Scientist: This target site is a problem of mixed chemistry. Acidic and basic side chains sit close together, with tryptophans, a histidine and small greasy residues among them. A binder has to pair charges without setting like against like, and still cover the aromatic surface. The target is a DUF3024 domain-containing protein from Alphaproteobacteria, and the starting binder is an antibody Fv.

Target sequence: MYDLRMLYDETVARIEAFDDANGGGVGSYKNKGSCHLYLLETEAPIARLKPTGNGDEVRLGYWSHRRKWEDIDDMGGVVMPLDDALEFIANEAIFWTWT
Starting antibody, heavy and light chains: VH: EVKLHQSGAELVNPGASVKISCKAPGYKITYDYTEWVKQRPGHGLEWIGEIRPSNGKTNYNEKFKDKATFTADTSSNTAYMQLSSLTSDDSAVYYCAKGAFGYWGQGTTVTVSS VL: DIELTQSPSSMYASLGERVTITCKASQDIRNYLNWFQQKPGKSPKTLIYHAKFLADGVPSRFSGSGSGQDYSLIISSLEFEDMGIYYCLQTSSVPSTFGGGTKLELK

Structure prediction before any mutation:
Amino acid sequence: MYDLRMLYDETVARIEAFDDANGGGVGSYKNKGSCHLYLLETEAPIARLKPTGNGDEVRLGYWSHRRKWEDIDDMGGVVMPLDDALEFIANEAIFWTWT
Amino acid sequence: EVKLHQSGAELVNPGASVKISCKAPGYKITYDYTEWVKQRPGHGLEWIGEIRPSNGKTNYNEKFKDKATFTADTSSNTAYMQLSSLTSDDSAVYYCAKGAFGYWGQGTTVTVSS
Amino acid sequence: DIELTQSPSSMYASLGERVTITCKASQDIRNYLNWFQQKPGKSPKTLIYHAKFLADGVPSRFSGSGSGQDYSLIISSLEFEDMGIYYCLQTSSVPSTFGGGTKLELK
Repeated sequence: MYDLRMLYDETVARIEAFDDANGGGVGSYKNKGSCHLYLLETEAPIARLKPTGNGDEVRLGYWSHRRKWEDIDDMGGVVMPLDDALEFIANEAIFWTWT
Repeated sequence: EVKLHQSGAELVNPGASVKISCKAPGYKITYDYTEWVKQRPGHGLEWIGEIRPSNGKTNYNEKFKDKATFTADTSSNTAYMQLSSLTSDDSAVYYCAKGAFGYWGQGTTVTVSS
Repeated sequence: DIELTQSPSSMYASLGERVTITCKASQDIRNYLNWFQQKPGKSPKTLIYHAKFLADGVPSRFSGSGSGQDYSLIISSLEFEDMGIYYCLQTSSVPSTFGGGTKLELK
């Protein structure tokens, strides 16, 4: 039970459960230690969740008009526990620009 | 709902400077870039440049790099553009925008007297 | 710098007509193209993000299409309130650049 993939699989499962509870349609994938959310229908980017190493805490990124992932930074980044991050993503327009 | 509020109209002398503010109540300016756009009467829109307030990074259109200076004050949630060495060619309406150009300020008219 | 060429520069159209405005980029901009409407004395209003996606609160008669270098804004059935100037903007490369605008007037 010490597989790093198993730790990331738990995060993906939590994301999928949140998405299912909110109407579905969001996919996720892992890349270089971060989890990326996208719209299944169009493959539009939504959010990047980068683990901080502190429990289930993640740093939030968005897909910018400059065609790259960028951190949402408020005095050193926007960082919160995973469930709070998912709620934040659901309610902040910046993550839905491309959908 | 995000609403951007810009400072009021300016009537200034040639050679002077002006500083335009852009406030974003309800939207932390550190979330993304602030864009600055110029529109002269009878002309289209010109991108002046942008600032990322979270780290102070700027991108200037080369045409405006010696004219415009961007700053931001995160404590007051306000972005600024200073225009220097004003000439009649700088008479225009200036806009700020945020959210990948999804939200626009109301515009600030700058008039440089002849 | 990426140049955006809008066509036509101005046009007349009747109520209920289908209107198409085009924006041609000097290179592939990968759908990083926005459409705006500007009425006299007003700031620009965003119509379309990412070539195809309708901005919140914009009537469904507006749509966007295209890819690569060739993009279009379509008004399926022109209404009186649609008169104004339309601009495209690319954000694919710095500097961001606007098209020259298309003035839409009622016939």

Colleague: Residues are numbered straight along each chain. Everything here, structures and binding effects alike, is computed rather than measured, and could be wrong. Each variant is compared with the running best, which changes only when a variant is predicted to beat it.

Scientist: Start with the light chain: leucine in place of Arg30 and methionine in place of Thr91. Arg30, in CDR-L1, packs on target Arg67 despite the like charge. Thr91, in CDR-L3, packs on target His65, its side chain hydrogen-bonds to that residue's backbone, and its own backbone bonds to Arg66. Does this pair improve binding, or is it a liability?

Colleague: It's a predicted liability, so the start remains the running best. The model can't place this variant with confidence, so there are no new contacts to read. One plausible factor is that methionine's side chain can't replace threonine's hydrogen bond, but the two mutations aren't separated.

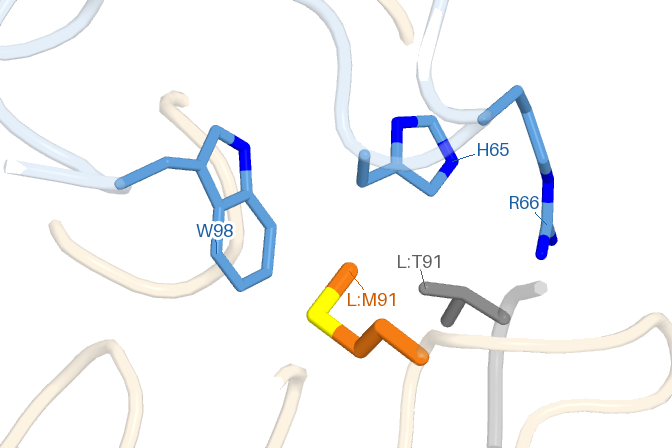
Old side chains are gray, new ones orange and target residues blue: methionine in place of light Thr91, near His65, Arg66 and Trp98. In every panel, a dashed line is a polar contact in that particular model; the description keeps to bonds found in a majority of the models.

Scientist: Next, four together: lysine in place of heavy Arg52, leucine in place of both heavy Gly99 and heavy Ala100, and phenylalanine in place of light Tyr32. Arg52, in CDR-H2, pairs with target Glu70 and hydrogen-bonds to the backbone of Asp71. In CDR-H3, Gly99 has no steady contact and Ala100 packs on Trp98. Tyr32, in CDR-L1, hydrogen-bonds to Trp63 and packs on Trp63, Arg67 and Trp98. Does the set improve binding to the target?

Colleague: Yes, by prediction, and all four mutations carry forward. Leu99 packs on target Ala93, Ile94 and Thr97, and Leu100 on Ser64, His65 and Trp98. Phe32 loses the hydrogen bond but keeps its packing and adds His65. Lys52 keeps only the bond to Asp71's backbone. The added greasy contact probably helps, though no single mutation can take the credit.

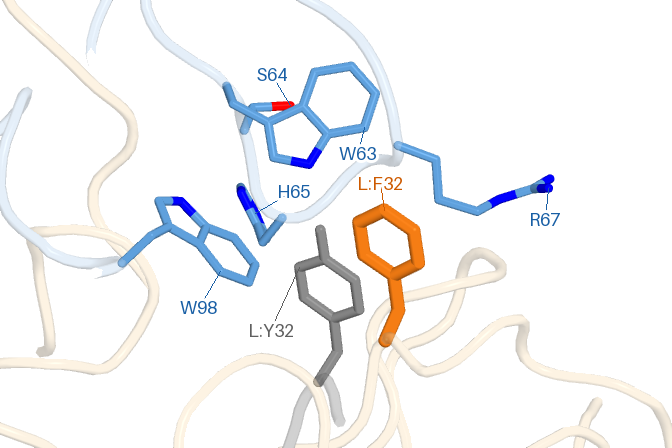
Phenylalanine in place of light Tyr32, with target Trp63, Ser64, His65, Arg67 and Trp98.

Scientist: Now leucine in place of heavy Asp32, with glutamate in place of light Ser92. Asp32, in CDR-H1, packs on target Ile94. Ser92, in CDR-L3, hydrogen-bonds to Arg67 through both side chain and backbone. What's the likely effect?

Colleague: Likely a loss in binding, so the running best is unchanged. Yet Leu32 packs on target Tyr62 as well as Ile94, and light Glu92 forms a salt bridge with Arg67. Some heavy CDR-H3 packing on Ala93 and His65 disappears, but the contacts don't clearly explain the result.

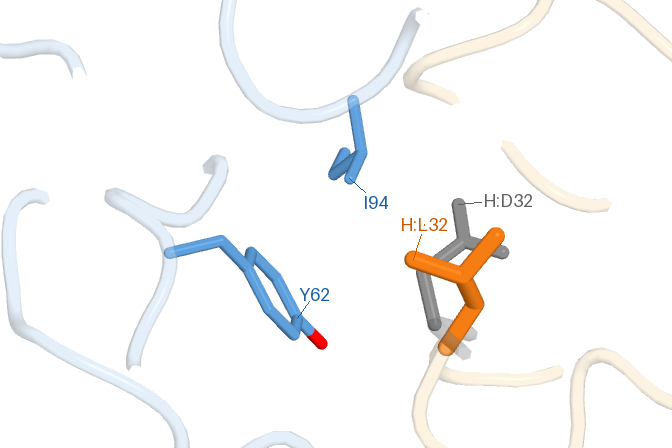
Leucine in place of heavy Asp32, with target Tyr62 and Ile94.

Scientist: Four heavy-chain mutations: glutamine in place of Tyr33, aspartate in place of Glu35, isoleucine in place of Ser54 and tyrosine in place of Phe101. Tyr33 packs on target His65 and Glu70 and hydrogen-bonds to Glu70. Glu35 hydrogen-bonds to His65, Ser54 packs on Asp73, and Phe101 packs on His65. Do they improve binding, or are they a liability?

Colleague: Together they're a large predicted liability, and none is kept. No reliable pose emerges, so the new contacts are unknown. Glutamine lacks tyrosine's aromatic ring, which may matter beside His65, but the blame can't be divided among four.

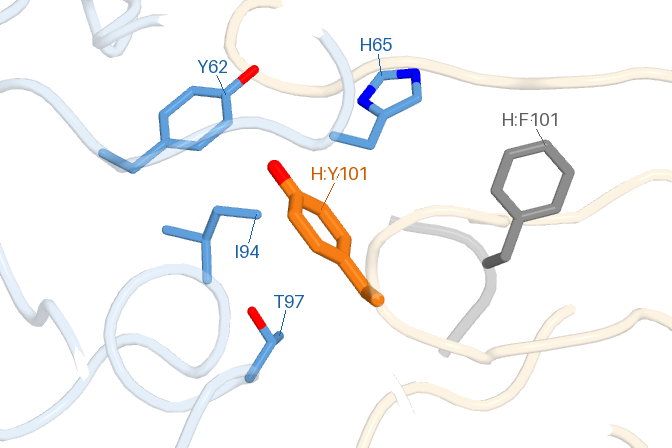
Tyrosine in place of heavy Phe101, laid onto the earlier design's pose, with target Tyr62, His65, Ile94 and Thr97.

Scientist: Lysine in place of heavy Phe101, with phenylalanine in place of light Ser92. Phe101 still packs on target His65, and Ser92 still hydrogen-bonds to Arg67. Does this improve binding to the target?

Colleague: No, it's predicted to make binding much worse, and the running best stands. The pose is again too uncertain to read. Lysine puts a charge where a greasy ring sat, a likely cost, though the light-chain change could contribute too.

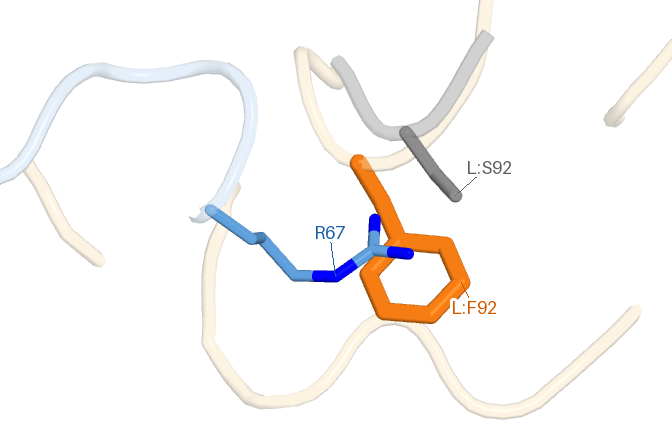
Phenylalanine in place of light Ser92, with target Arg67.

Scientist: A single mutation: arginine in place of light Thr91, the residue that holds His65's backbone and packs on its ring, with its own backbone bonded to Arg66. What's the likely effect?

Colleague: Likely a large loss in binding, so threonine stays. The model settles on no dependable pose. Here the mutation stands alone, so the predicted loss belongs to it. Arginine is much bigger than threonine and brings positive charge near target Arg66, which probably hurts.

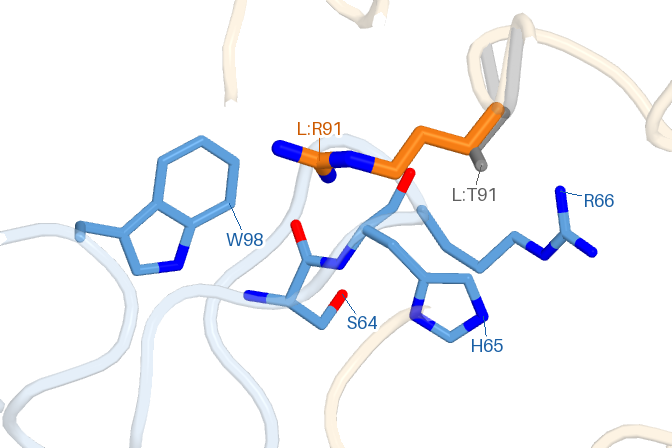
Arginine in place of light Thr91, laid onto the earlier design's pose, with target Ser64, His65, Arg66 and Trp98.

Scientist: Tyrosine in place of light Arg30, with glutamate in place of light Ser92. Arg30 sits against target Arg67, like charge to like, and Ser92 hydrogen-bonds to that same arginine. Does the pair improve binding, or is it a liability?

Colleague: It's predicted to improve binding, and both mutations join the running best. Tyr30 still packs on Arg67, while light Glu92 packs on it and forms a salt bridge. Replacing a repelling charge and adding an attracting one is the likely reason, though the pair is tested only together.

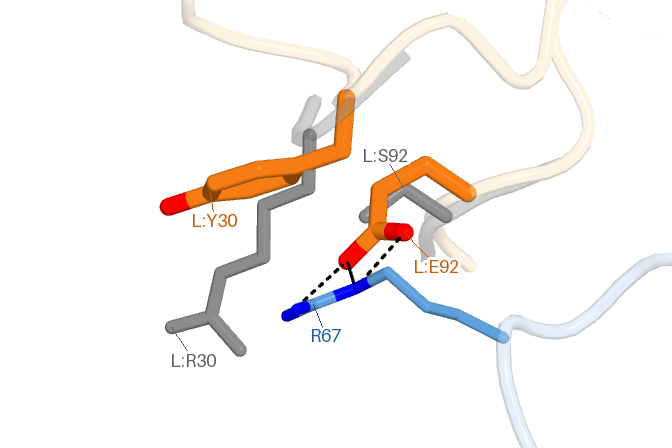
Glutamate in place of light Ser92 and tyrosine in place of light Arg30, with target Arg67.

Scientist: Proline in place of heavy Gly102, in CDR-H3. The glycine has no steady contact with the target. Does that improve binding to the target?

Colleague: Yes, it's predicted to, and proline is carried forward. Pro102 doesn't touch the target either. Elsewhere, the backbone of heavy Tyr31 now bonds to target Tyr62, and heavy Ser54 and Asn55 hydrogen-bond to Asp73. Proline is stiffer than glycine, so it may steady the loop, but the contacts don't prove that.

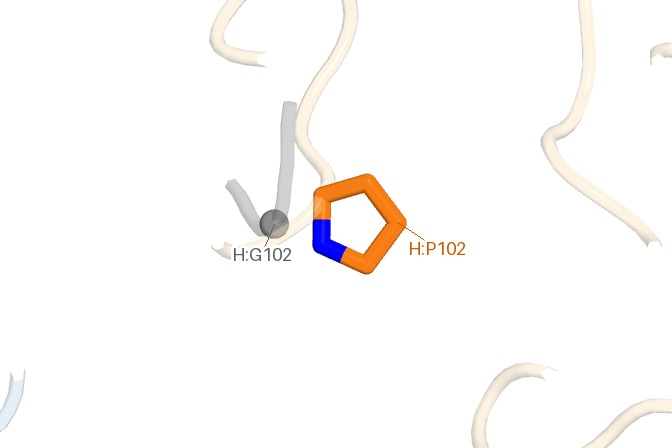
Proline in place of heavy Gly102, with no target residue close enough to be drawn.

Scientist: Serine in place of heavy Leu100, tyrosine in place of heavy Phe101, aspartate in place of light Thr91 and serine in place of light Glu92. Leu100 now packs on target Tyr62, Ser64, His65, Thr97 and Trp98, and Phe101 on Ala93 and Ile94. Thr91 holds His65 and Arg66, and light Glu92 pairs with Arg67. What's the likely effect?

Colleague: Likely a large loss in binding, and all four are dropped. Ser100 only grazes His65, Thr97 and Trp98. Tyr101 keeps Ala93 but not Ile94, Asp91 loses its side-chain hydrogen bond, and Ser92 trades the salt bridge for a hydrogen bond. Serine is probably too small and polar to replace Leu100, but the other changes may share the cost.

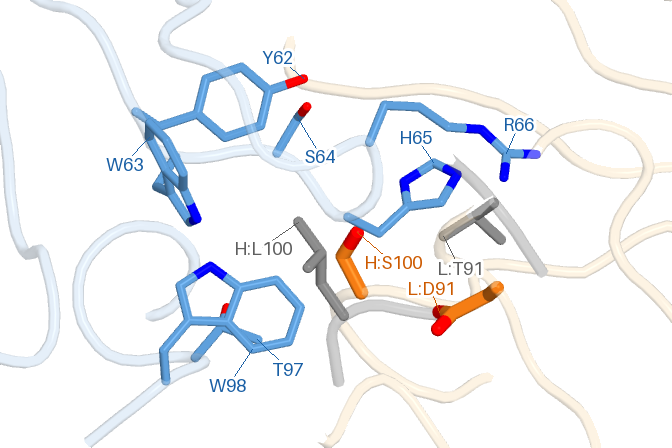
Serine in place of heavy Leu100 and aspartate in place of light Thr91, with target Tyr62, Ser64, His65, Arg66 and Trp98 among those drawn.

Scientist: Aspartate in place of heavy Tyr31, with phenylalanine in place of heavy Leu100. Tyr31 packs on target Ile72 and Asp73, and its backbone bonds to Tyr62. Leu100 has the broad packing just described. Does this improve binding, or is it a liability?

Colleague: It's a large predicted liability, and the running best holds. There's no trustworthy pose to interpret. Aspartate would bring negative charge near target Asp73, a plausible problem, but phenylalanine's share is unknown.

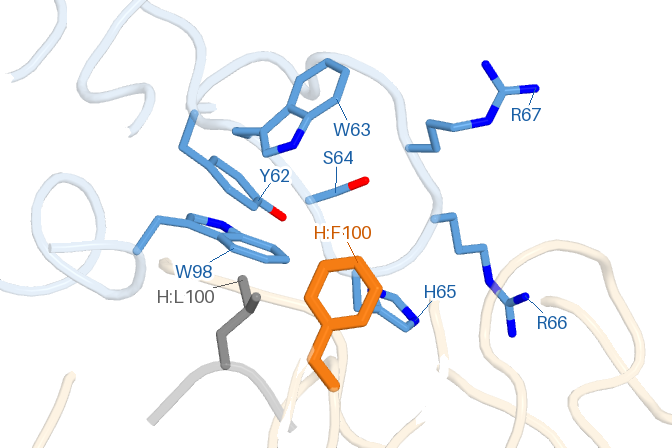
Phenylalanine in place of heavy Leu100, laid onto the earlier design's pose, with target Tyr62, His65 and Trp98 among those drawn.

Scientist: Threonine in place of heavy Leu100, with tryptophan in place of light Phe32. Phe32 packs on target Trp63, His65, Arg66, Arg67 and Trp98. Does this pair improve binding to the target?

Colleague: No, the prediction is much worse binding, so Leu100 and Phe32 stay. Thr100 packs on Tyr62, Ser64 and Trp98 and gains hydrogen bonds to His65. Trp32 keeps most of phenylalanine's packing. Threonine is smaller and more polar than leucine, so those new bonds may not repay the lost greasy contact.

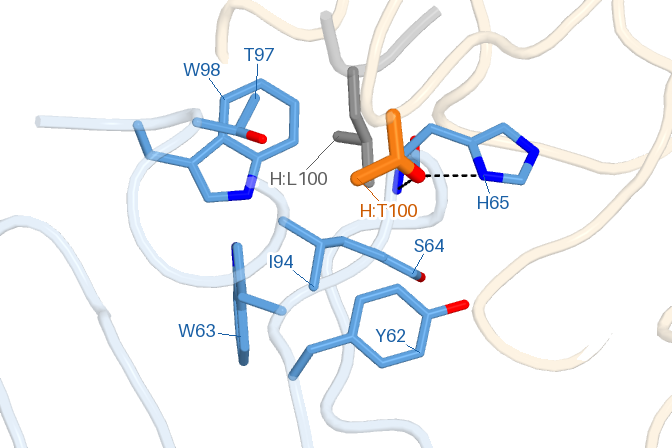
Threonine in place of heavy Leu100, with target Tyr62, Ser64, His65, Ile94 and Trp98 among those drawn.

Scientist: Phenylalanine in place of heavy Glu35, glycine in place of heavy Ser54, alanine in place of heavy Asn55 and isoleucine in place of light Phe32. Glu35 hydrogen-bonds to target His65, Ser54 to the backbone of Asp73, and Asn55 to Asp73 itself. Phe32 covers the tryptophans and arginines. What's the likely effect?

Colleague: Likely a large loss in binding, with nothing carried forward. Phe35 packs on His65, Gly54 and Ala55 have no steady contact, and Ile32 reaches only Arg67 and Trp98. Glycine and alanine can't make the lost side-chain hydrogen bonds, which probably contributes to the combined loss.

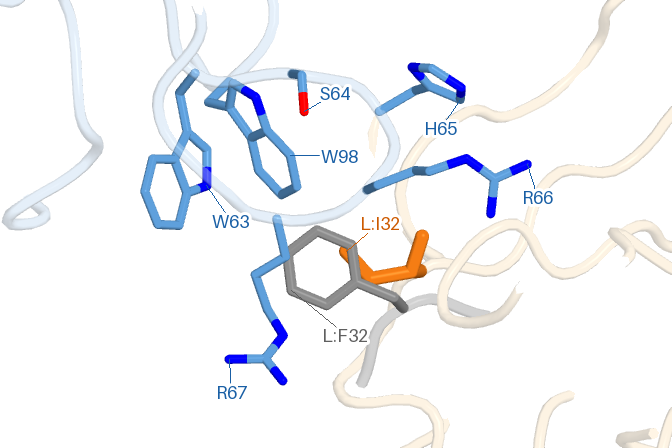
Isoleucine in place of light Phe32, with target Trp63, His65, Arg66, Arg67 and Trp98 among those drawn.

Scientist: Asparagine in place of both heavy Lys52 and heavy Phe101, methionine in place of light Phe32 and tyrosine in place of light Glu92. Lys52 pairs with target Glu70 and bonds to Asp71's backbone, Phe101 packs on Ala93 and Ile94, Phe32 covers the aromatic patch, and light Glu92 pairs with Arg67. Improvement or liability?

Colleague: A large liability, by prediction, and the running best is untouched. The modelled pose is too doubtful to give contacts. The set removes both charges that pair with Glu70 and Arg67, a likely part of the loss.

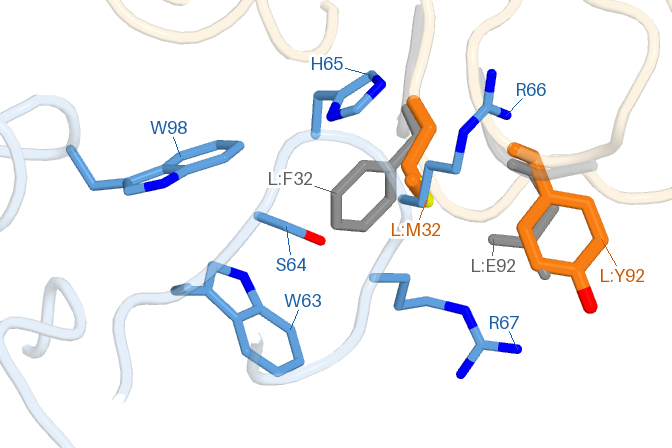
Methionine in place of light Phe32 and tyrosine in place of light Glu92, laid onto the earlier design's pose, with target Trp63, His65, Arg67 and Trp98 among those drawn.

Scientist: Lysine in place of heavy Tyr33, arginine in place of heavy Ser54, tyrosine in place of light His50 and tryptophan in place of light Ser93. Tyr33 contacts target His65 and Glu70, and Ser54 bonds to Asp73's backbone. His50, in CDR-L2, packs on Trp98, and Ser93's backbone bonds to Arg66. Does this improve binding to the target?

Colleague: No, it's predicted to be much worse, and all four are rejected. No firm pose shows what replaces those contacts. Tryptophan is far bulkier than serine and may not fit at 93, but the effects can't be separated.

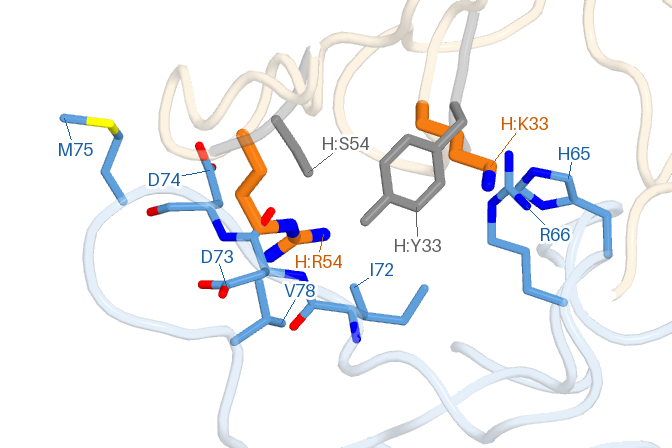
Arginine in place of heavy Ser54 and lysine in place of heavy Tyr33, laid onto the earlier design's pose, with target His65, Asp73 and Asp74 among those drawn.

Scientist: One mutation alone: histidine in place of light Phe32, the ring packed on target Trp63, His65, Arg66, Arg67 and Trp98. What's the likely effect?

Colleague: Likely a large loss in binding, so phenylalanine stays. His32 keeps all those contacts except Trp63, and its side chain hydrogen-bonds to Arg67's backbone. Histidine is more polar than phenylalanine, which probably suits this aromatic patch less well.

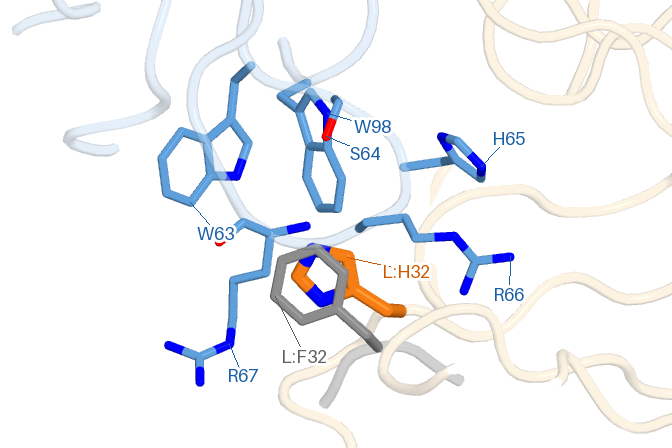
Histidine in place of light Phe32, with target Trp63, His65, Arg66, Arg67 and Trp98 among those drawn.

Scientist: Phenylalanine in place of heavy Lys52, with proline in place of light Ser93. Lys52 pairs with target Glu70 and bonds to Asp71's backbone, while Ser93's backbone bonds to Arg66. Does this improve binding, or is it a liability?

Colleague: It's a large predicted liability, and neither mutation is kept. The pose can't be relied on. Phenylalanine has no charge to offer Glu70, a likely cost, with proline's part unresolved.

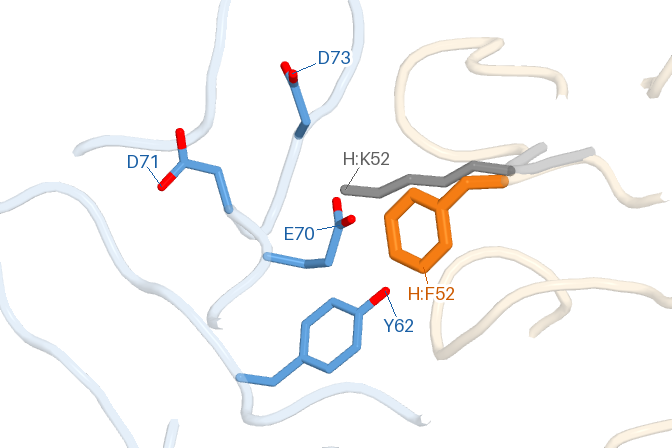
Phenylalanine in place of heavy Lys52, laid onto the earlier design's pose, with target Tyr62, Glu70, Asp71 and Asp73.

Scientist: So which design is the overall best?

Colleague: The one with heavy Lys52, Leu99, Leu100 and Pro102, and light Tyr30, Phe32 and Glu92. It's predicted to bind far better than the start, with moderate confidence in its interface.

Final sequence, heavy and light chains: VH: EVKLHQSGAELVNPGASVKISCKAPGYKITYDYTEWVKQRPGHGLEWIGEIKPSNGKTNYNEKFKDKATFTADTSSNTAYMQLSSLTSDDSAVYYCAKLLFPYWGQGTTVTVSS VL: DIELTQSPSSMYASLGERVTITCKASQDIYNFLNWFQQKPGKSPKTLIYHAKFLADGVPSRFSGSGSGQDYSLIISSLEFEDMGIYYCLQTESVPSTFGGGTKLELK

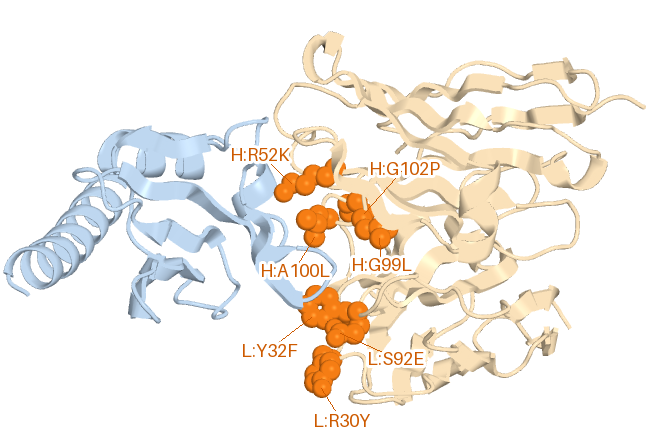
The whole final complex, with the target pale blue, the binder pale orange and the side chains that differ from the start as orange spheres.

Scientist: What does this target want from a binder?

Colleague: The predictions favor greasy cover over the aromatic patch. Light Phe32 spans target Trp63, His65 and Trp98, and histidine there, tested alone, is predicted to be much worse. Heavy Leu100 packs nearby. Serine, threonine and phenylalanine all fall in losing sets, so leucine looks preferable, with less certainty. Heavy Phe101 covers Ala93 and Ile94, and no replacement tried there does well.

They also favor matched charges. A positive residue at heavy 52 suits Glu70, and light Glu92 suits Arg67, though glutamate also appears in one losing pair. Light Tyr30 avoids setting another positive charge against Arg67.

Small and polar residues still have their place. Light Thr91 holds His65's backbone, and arginine there is a clear predicted loss. Heavy Tyr33 and Glu35 contact His65, while Ser54 and Asn55 reach Asp73. Changes to these four appear only in losing groups, so keeping them is the cautious choice. Heavy Pro102 is favored without touching the target at all, a reminder that contacts don't explain everything.